User: The target is a bacterial antibiotic biosynthesis monooxygenase, or possibly one domain of it, and the binder is a 69-residue minibinder.

Target sequence: MKTILAAACLTLSCAVHAKDTAEQPEPQDMVVEIYRIAPGKHREFLEAIARFDEVNRLAGLPPRQLYVHQEGASWDFMLIQPARTPDDKRAALDAAWDKLKLPSGPDYFFSFRSMIAEHTDTFVGGPTSAAAYLARAKPKDPE

Starting binder sequence: MDRLPKLYVNEEKRSFVSYETLDDGSVRFNAWTPAGDWEKKTLSAEDFAAYFDEHFADAEEVSDGFPFR

Predicted complex (target, then binder):
Amino acid sequence: MKTILAAACLTLSCAVHAKDTAEQPEPQDMVVEIYRIAPGKHREFLEAIARFDEVNRLAGLPPRQLYVHQEGASWDFMLIQPARTPDDKRAALDAAWDKLKLPSGPDYFFSFRSMIAEHTDTFVGGPTSAAAYLARAKPKDPE
Amino acid sequence: MDRLPKLYVNEEKRSFVSYETLDDGSVRFNAWTPAGDWEKKTLSAEDFAAYFDEHFADAEEVSDGFPFR
């Protein structure tokens, strides 16, 4: 049986047409966080998230999107947020954290982790649509 | 992507490092070392790799979602 190696090797990279780029922006890098909360810790966890969202607001950033489990797989909360902090917002986030007097030492770090029974992060691009995703995947002229 | 945020934790030593790679390839991090030093710095990728190997070689990558990213 022959190994087919060359078919994917030299995919021609194409320049993005300005029209295609303007119509179909790249999906934002996001993280989808799924939490199952330790018994008795659900309120405390949500109060912490609300304070972290206030940090974001003070820095001019959006709050986390929250989805609350209703039926299906065994989890409590799904949180969706940008996977990366904009470089020009880091000082504002640090200042907001300090203004709200939120702790940052190991005792707080490990206390917060103790609220969580299970947690997964999945890094995604979106939101987008099937049509938008397909439009971006079209071949482009090389430059 | 190498630029996505990472978190490593050593539960026994009560230490952690949260870091991400910036647009210019440098690494910004927030660390509480096993020796009890709190450091918030930006280093080159090479210097951060050495820092990580010195302080966090036995830490585990975790996905517990900590807000110090």

What is the site like?

Reply: It is largely helical, with a hydrophobic patch around target P106, F109, F110 and F112, charged residues including target R84, R90, D94 and R113, and a strand carrying target H119, D121 and F123. All structures and binding outcomes here come from computation, not experiment.

User: Each step edits the best design so far, the baseline. The first is E11Q+F68M. Binder E11 touches target F110 and forms a salt bridge with target R113, while binder F68 rests on target S104, Y108 and F109. Does this strengthen the binder's hold?

Reply: No, predicted binding gets weaker. The variant has no reliable pose, so its contacts are unknown. Glutamine removes a charge and methionine an aromatic ring, and either loss could be responsible.

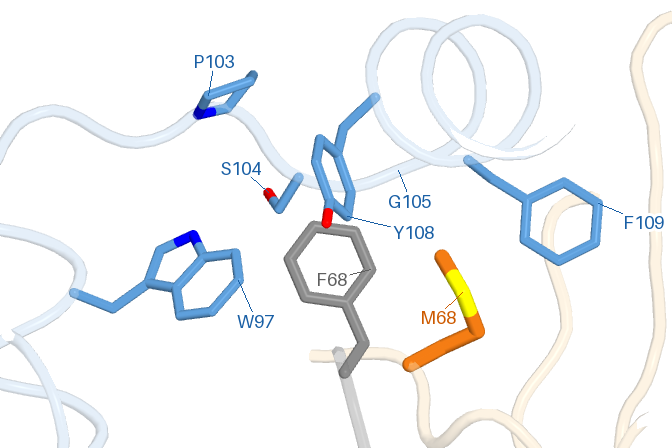
Binder F68M near target W97, Y108 and F109, with the old side chain gray, the new one orange and target residues blue. In every panel, a dashed line is a polar contact in that particular model; the description keeps to bonds found in a majority of the models.

User: In S15N+F68H, binder S15 only grazes target F110, and binder F68 again starts against target S104, Y108 and F109. Does this variant bind less or more avidly than the baseline?

Reply: Less avidly, by prediction, and its placement is uncertain. Histidine keeps a ring but is more polar, which may suit those aromatic neighbours poorly. S15N could also contribute.

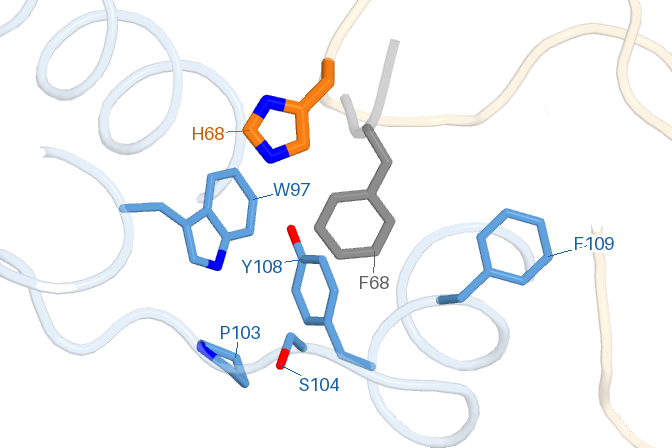
Binder F68H with target W97, S104, Y108 and F109.

User: Binder N10 lightly brushes target F110. Binder D23 pairs with target R84 but lies near the like-charged target D87. Determine whether binding rises after N10Y+D23Q.

Reply: No, computed binding falls sharply, and no dependable pose emerges. Losing the salt bridge may outweigh any relief from repulsion, or the bulky tyrosine may fit badly on the binder's first strand.

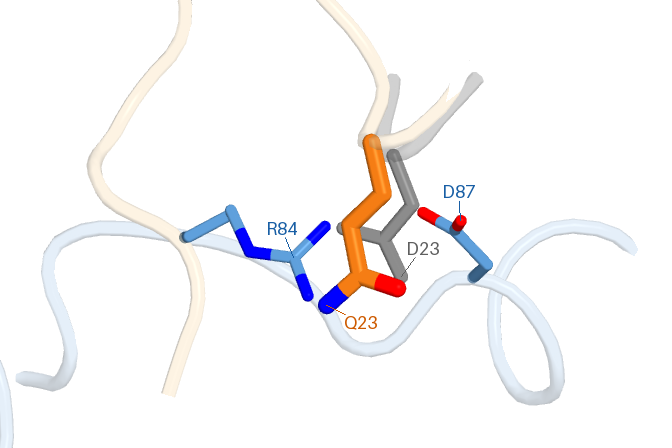
Binder D23Q with target R84 and D87, the variant overlaid on the earlier design's pose.

User: Binder P67, in a loop near the chain's end, leans on target F52. True or false: P67E would outperform the baseline.

Reply: False, the two are predicted to roughly tie, so the baseline stays. The glutamate leaves target F52 and just reaches target T85. This suggests that the proline's contact is dispensable.

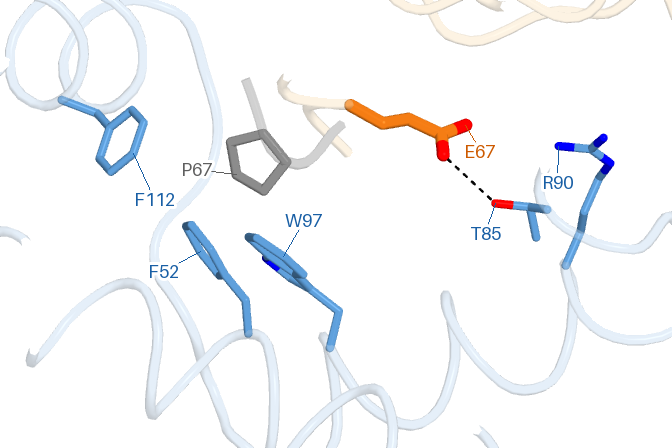
Binder P67E with target F52, T85 and R90.

User: Binder E11 meets target F110 and R113, and binder E20, on the second strand, lies against target R90 in a salt bridge. What's the likely effect of E11L+E20S?

Reply: Likely a loss in predicted binding. There is no trustworthy pose to inspect, but neither leucine nor serine can form a salt bridge, so the lost pairings with arginine are a plausible cause.

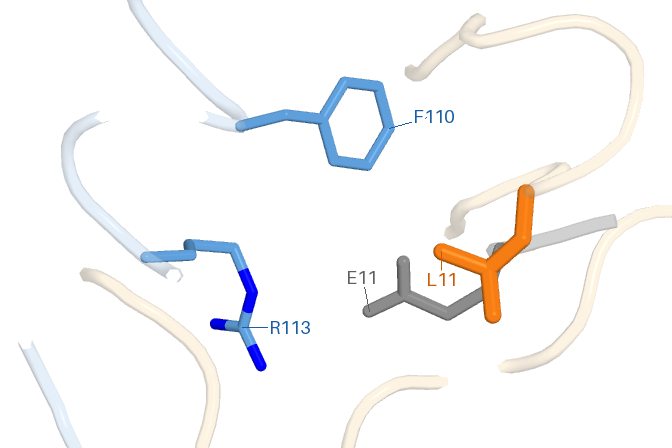
Binder E11L with target F110 and R113.

User: Binder L7 sits against target F109, and binder E11 against target F110 and R113. What verdict would you give L7I+E11I?

Reply: Unfavourable; modelled binding goes down, with the pose unresolved. Isoleucine branches closer to the backbone than leucine, which might spoil the fit at binder position 7, and it removes the charge at position 11.

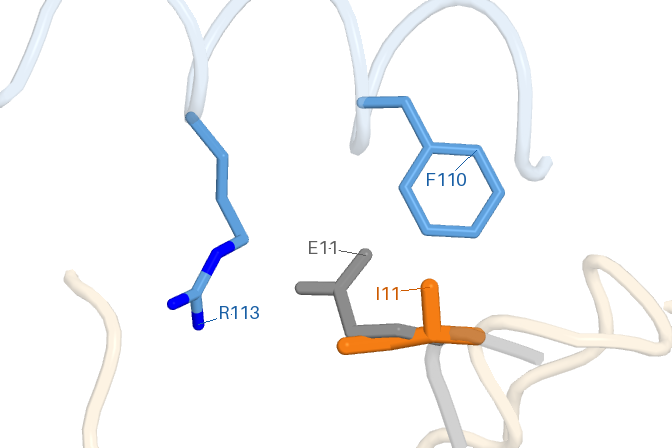
Binder E11I with target F110 and R113.

User: E11G+F68H replaces the binder's glutamate at target F110 and R113 and its ring at target S104, Y108 and F109. Does it strengthen binding?

Reply: No, predicted binding gets much weaker, and the variant cannot be placed with confidence. Glycine removes the side chain and may loosen the loop, while histidine makes a hydrophobic contact more polar. Two parts of the interface may suffer together.

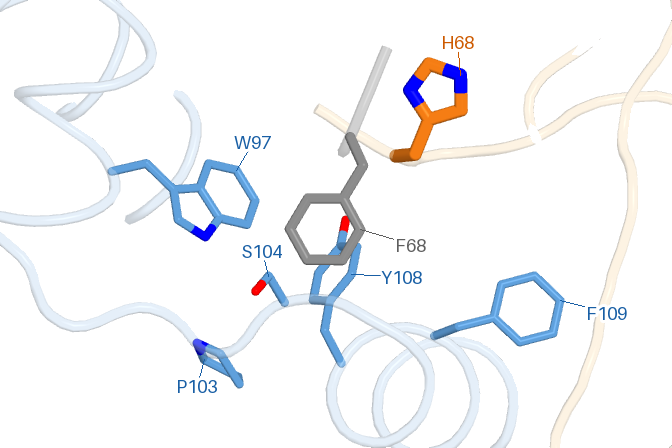
Binder F68H with target W97, Y108 and F109.

User: Binder V9 nestles among target F109, F110 and R113, and binder E11 shares the last two. Does V9W+E11M bind less or more avidly than the baseline?

Reply: Far less avidly, according to the prediction, which yields no settled pose. Tryptophan may be too large for the valine's space, and methionine cannot keep the salt bridge. Their effects cannot be separated here.

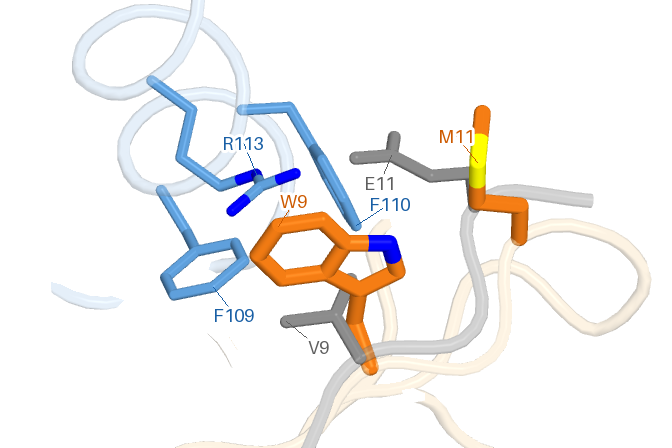
Binder V9W+E11M with target F109, F110 and R113, the variant overlaid on the earlier design's pose.

User: Binder D64 lies against target R113 in a salt bridge, and its backbone hydrogen-bonds to target H119. Binder P67 touches target F52. Determine whether binding rises after D64G+P67E.

Reply: Yes, computed binding rises, and this becomes the baseline. The backbone of binder G64 now hydrogen-bonds to target D121, and binder E67 pairs with target R90. Binder S63 gains packing against target H119, binder F68 reaches target F112, and binder R28 switches its salt bridge from target D94 to D87.

P67E alone changes little, so D64G appears to matter, either by itself or together with it. Glycine's flexibility may let the binder's tail settle better along the target.

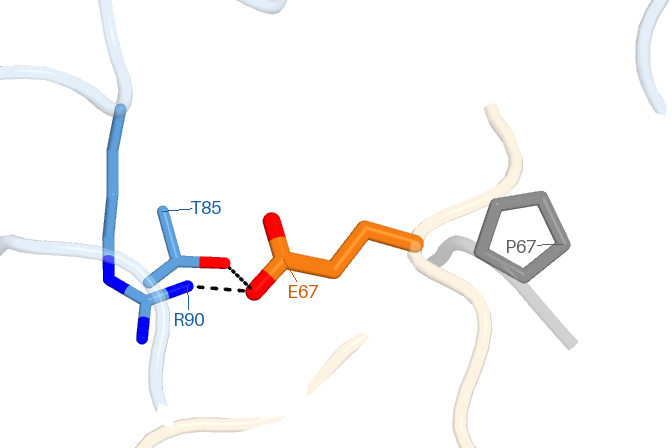
Binder P67E with target T85 and R90, the old binder overlaid on the new pose.

User: On that baseline, binder N10 skims target F110 and binder F16 presses on target F109. True or false: N10Y+F16Q would bind better.

Reply: False, it is predicted to underperform badly, with no reliable pose. Glutamine may leave the hydrophobic patch poorly covered. However, both variants containing N10Y fare much worse, so the tyrosine is also suspect.

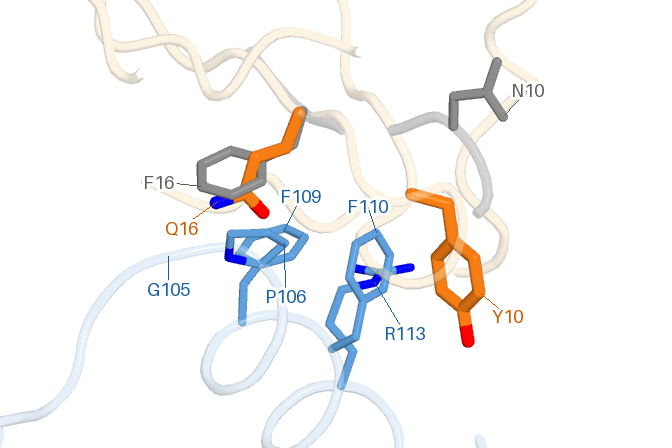
Binder N10Y+F16Q with target P106, F109 and F110, the variant overlaid on the earlier design's pose.

User: Binder L4, in the opening loop, contacts target F123, and binder F16 contacts target F109. What's the likely effect of L4F+F16Y?

Reply: Likely a gain in predicted binding, and both edits join the baseline. Binder F4 keeps target F123 and adds target D29 and A83, while binder Y16 stays on target F109. Elsewhere, binder R3 gains a backbone hydrogen bond to target R84, binder S63 meets target T120, and binder E67 pairs with target R64.

The larger ring at position 4 plausibly covers more surface, and tyrosine preserves aromatic packing at 16, but neither edit is tested alone.

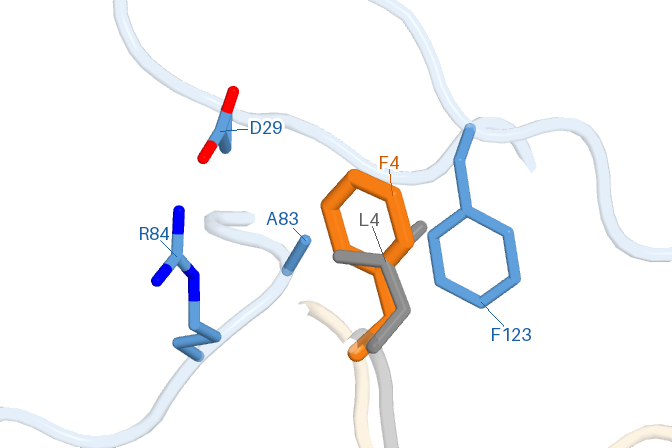
Binder L4F with target D29, A83, R84 and F123.

User: Binder S15, on the second strand, has only marginal contact with target F110. What verdict would you give S15D?

Reply: Unfavourable; expected binding goes down. Aspartate makes the same marginal contact, so nothing local explains the loss. Farther away, binder F68 loses target W97 and F112, and binder R3 loses its hydrogen bond to target R84. Binder T21 and D23 engage that arginine instead, and binder Y16 gains target P106. The cost may come from this wider shift.

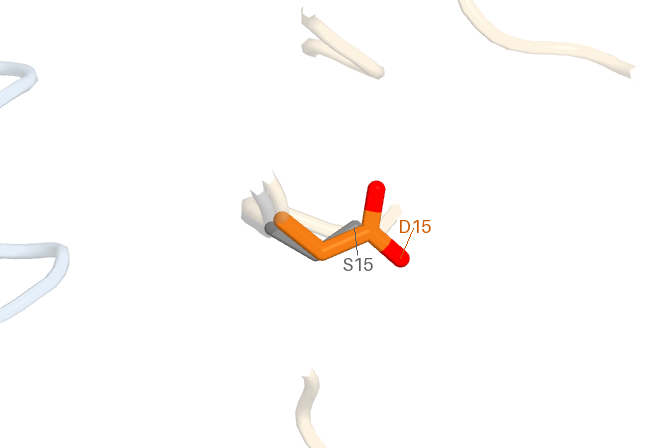
Binder S15D, with no target residue near enough to be drawn.

User: Binder R3 forms a salt bridge with target D29 and a backbone hydrogen bond to the like-charged target R84. Binder F4 covers target D29, A83 and F123. Does R3Y+F4L strengthen the hold?

Reply: No, modelled binding gets weaker. Binder Y3 hardly reaches target R84, and binder L4 retains only target F123. Binder T21 and D23 pick up target R84, apparently without making up for the lost salt bridge and reduced packing. Either edit could be the costly one.

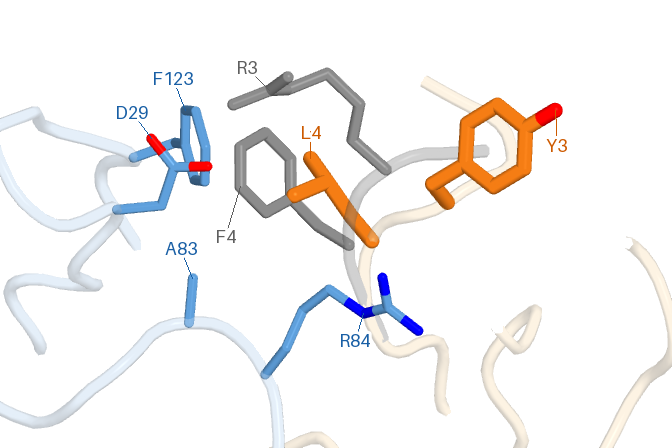
Binder R3Y+F4L with target D29, A83, R84 and F123.

User: Binder E20 forms a salt bridge with target R90. Does the E20I variant bind less or more avidly than the baseline?

Reply: Less avidly, as computed. Isoleucine rests against target R84 instead. Binder E67 swaps target R64 for R90, and binder K40 now lies near target R90, positive against positive. An acid at position 20 probably helps balance this basic area in a way that a hydrophobic side chain cannot.

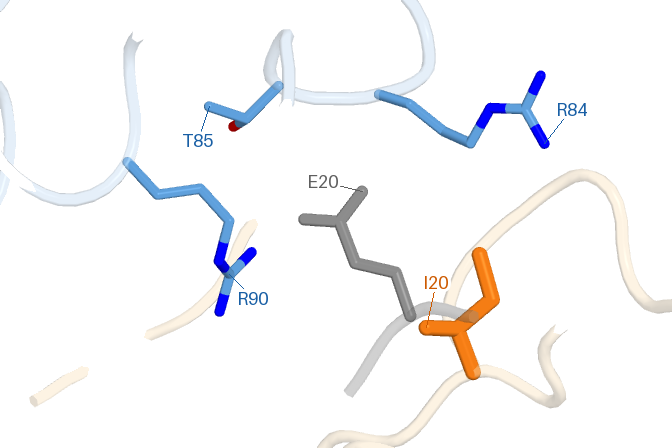
Binder E20I with target R84, T85 and R90.

User: Binder D37, on the fourth strand, makes no consistent contact with the target. Determine whether binding rises after D37E.

Reply: Yes, predicted binding rises, and D37E enters the baseline. Binder E37 has no stable target contact either. A like-charge approach between binder E67 and target E33 disappears, but the contacts do not clearly explain the gain. Glutamate generally suits strands better than aspartate, so it might steady the binder's fold.

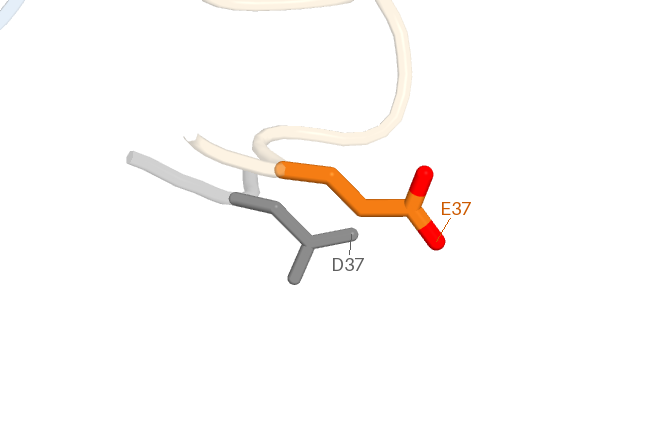
Binder D37E, with no target residue near enough to be drawn.

User: In this baseline, binder E67 only brushes target R64 and W97. True or false: E67K would outperform it.

Reply: False, the two are expected to roughly tie, so E67 stays. Lysine pairs with target E33 and lies against target F52 and F112, but approaches the positive target R64. Among other shifts, binder R3 loses its hydrogen bond to target R84. Gains and costs may cancel.

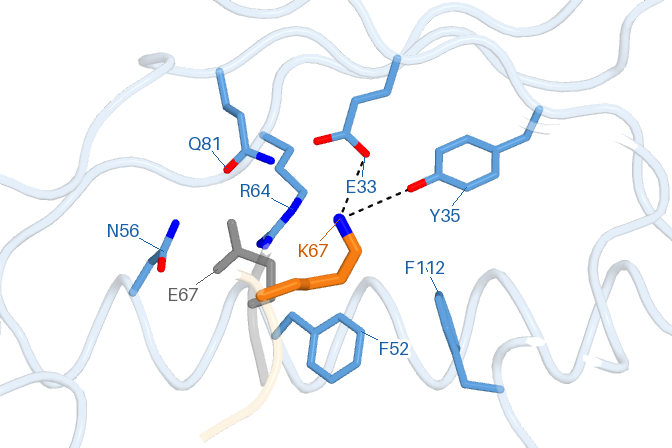
Binder E67K with target E33, F52, R64 and F112.

User: Which design is best overall?

Reply: The one carrying L4F+F16Y+D37E+D64G+P67E. It is predicted to bind far better than the start, with a confidently modelled interface.

Final binder sequence: MDRFPKLYVNEEKRSYVSYETLDDGSVRFNAWTPAGEWEKKTLSAEDFAAYFDEHFADAEEVSGGFEFR

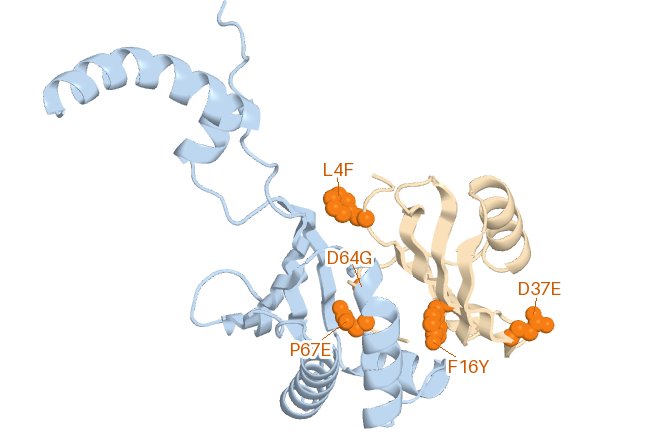
The final complex, with the target pale blue, the binder pale orange and side chains that differ from the start as orange spheres.

User: What does this target want from a binder?

Reply: The predictions favor hydrophobic cover of the helical patch. Binder L7, V9 and Y16 gather on target F109, binder W32 covers target S104 to P106, and binder F68 sits among target F52, W97, Y108, F109 and F112. Binder F4 adds an aromatic contact at target F123.

Around these, they favor complementary charges: binder E11 and E20 face target R113 and R90, while binder R3, R14 and R28 face target D29, D107 and D87, and binder K40 and R69 share target D94. Of these, only E20 is tested alone. Every variant replacing binder E11 fares worse, but each has a second edit. The predictions also favor glycine at binder position 64, beside the target's strand, and glutamate at 37, while 67 tolerates proline, glutamate or lysine in the settings tried.

They argue against aspartate at binder position 15 and against losing the acid at 20. More tentatively, since the evidence comes from paired edits, they disfavor bulky rings at 9 and 10, an uncharged residue at 3 or 11, glutamine at 16, and methionine or histidine in place of F68.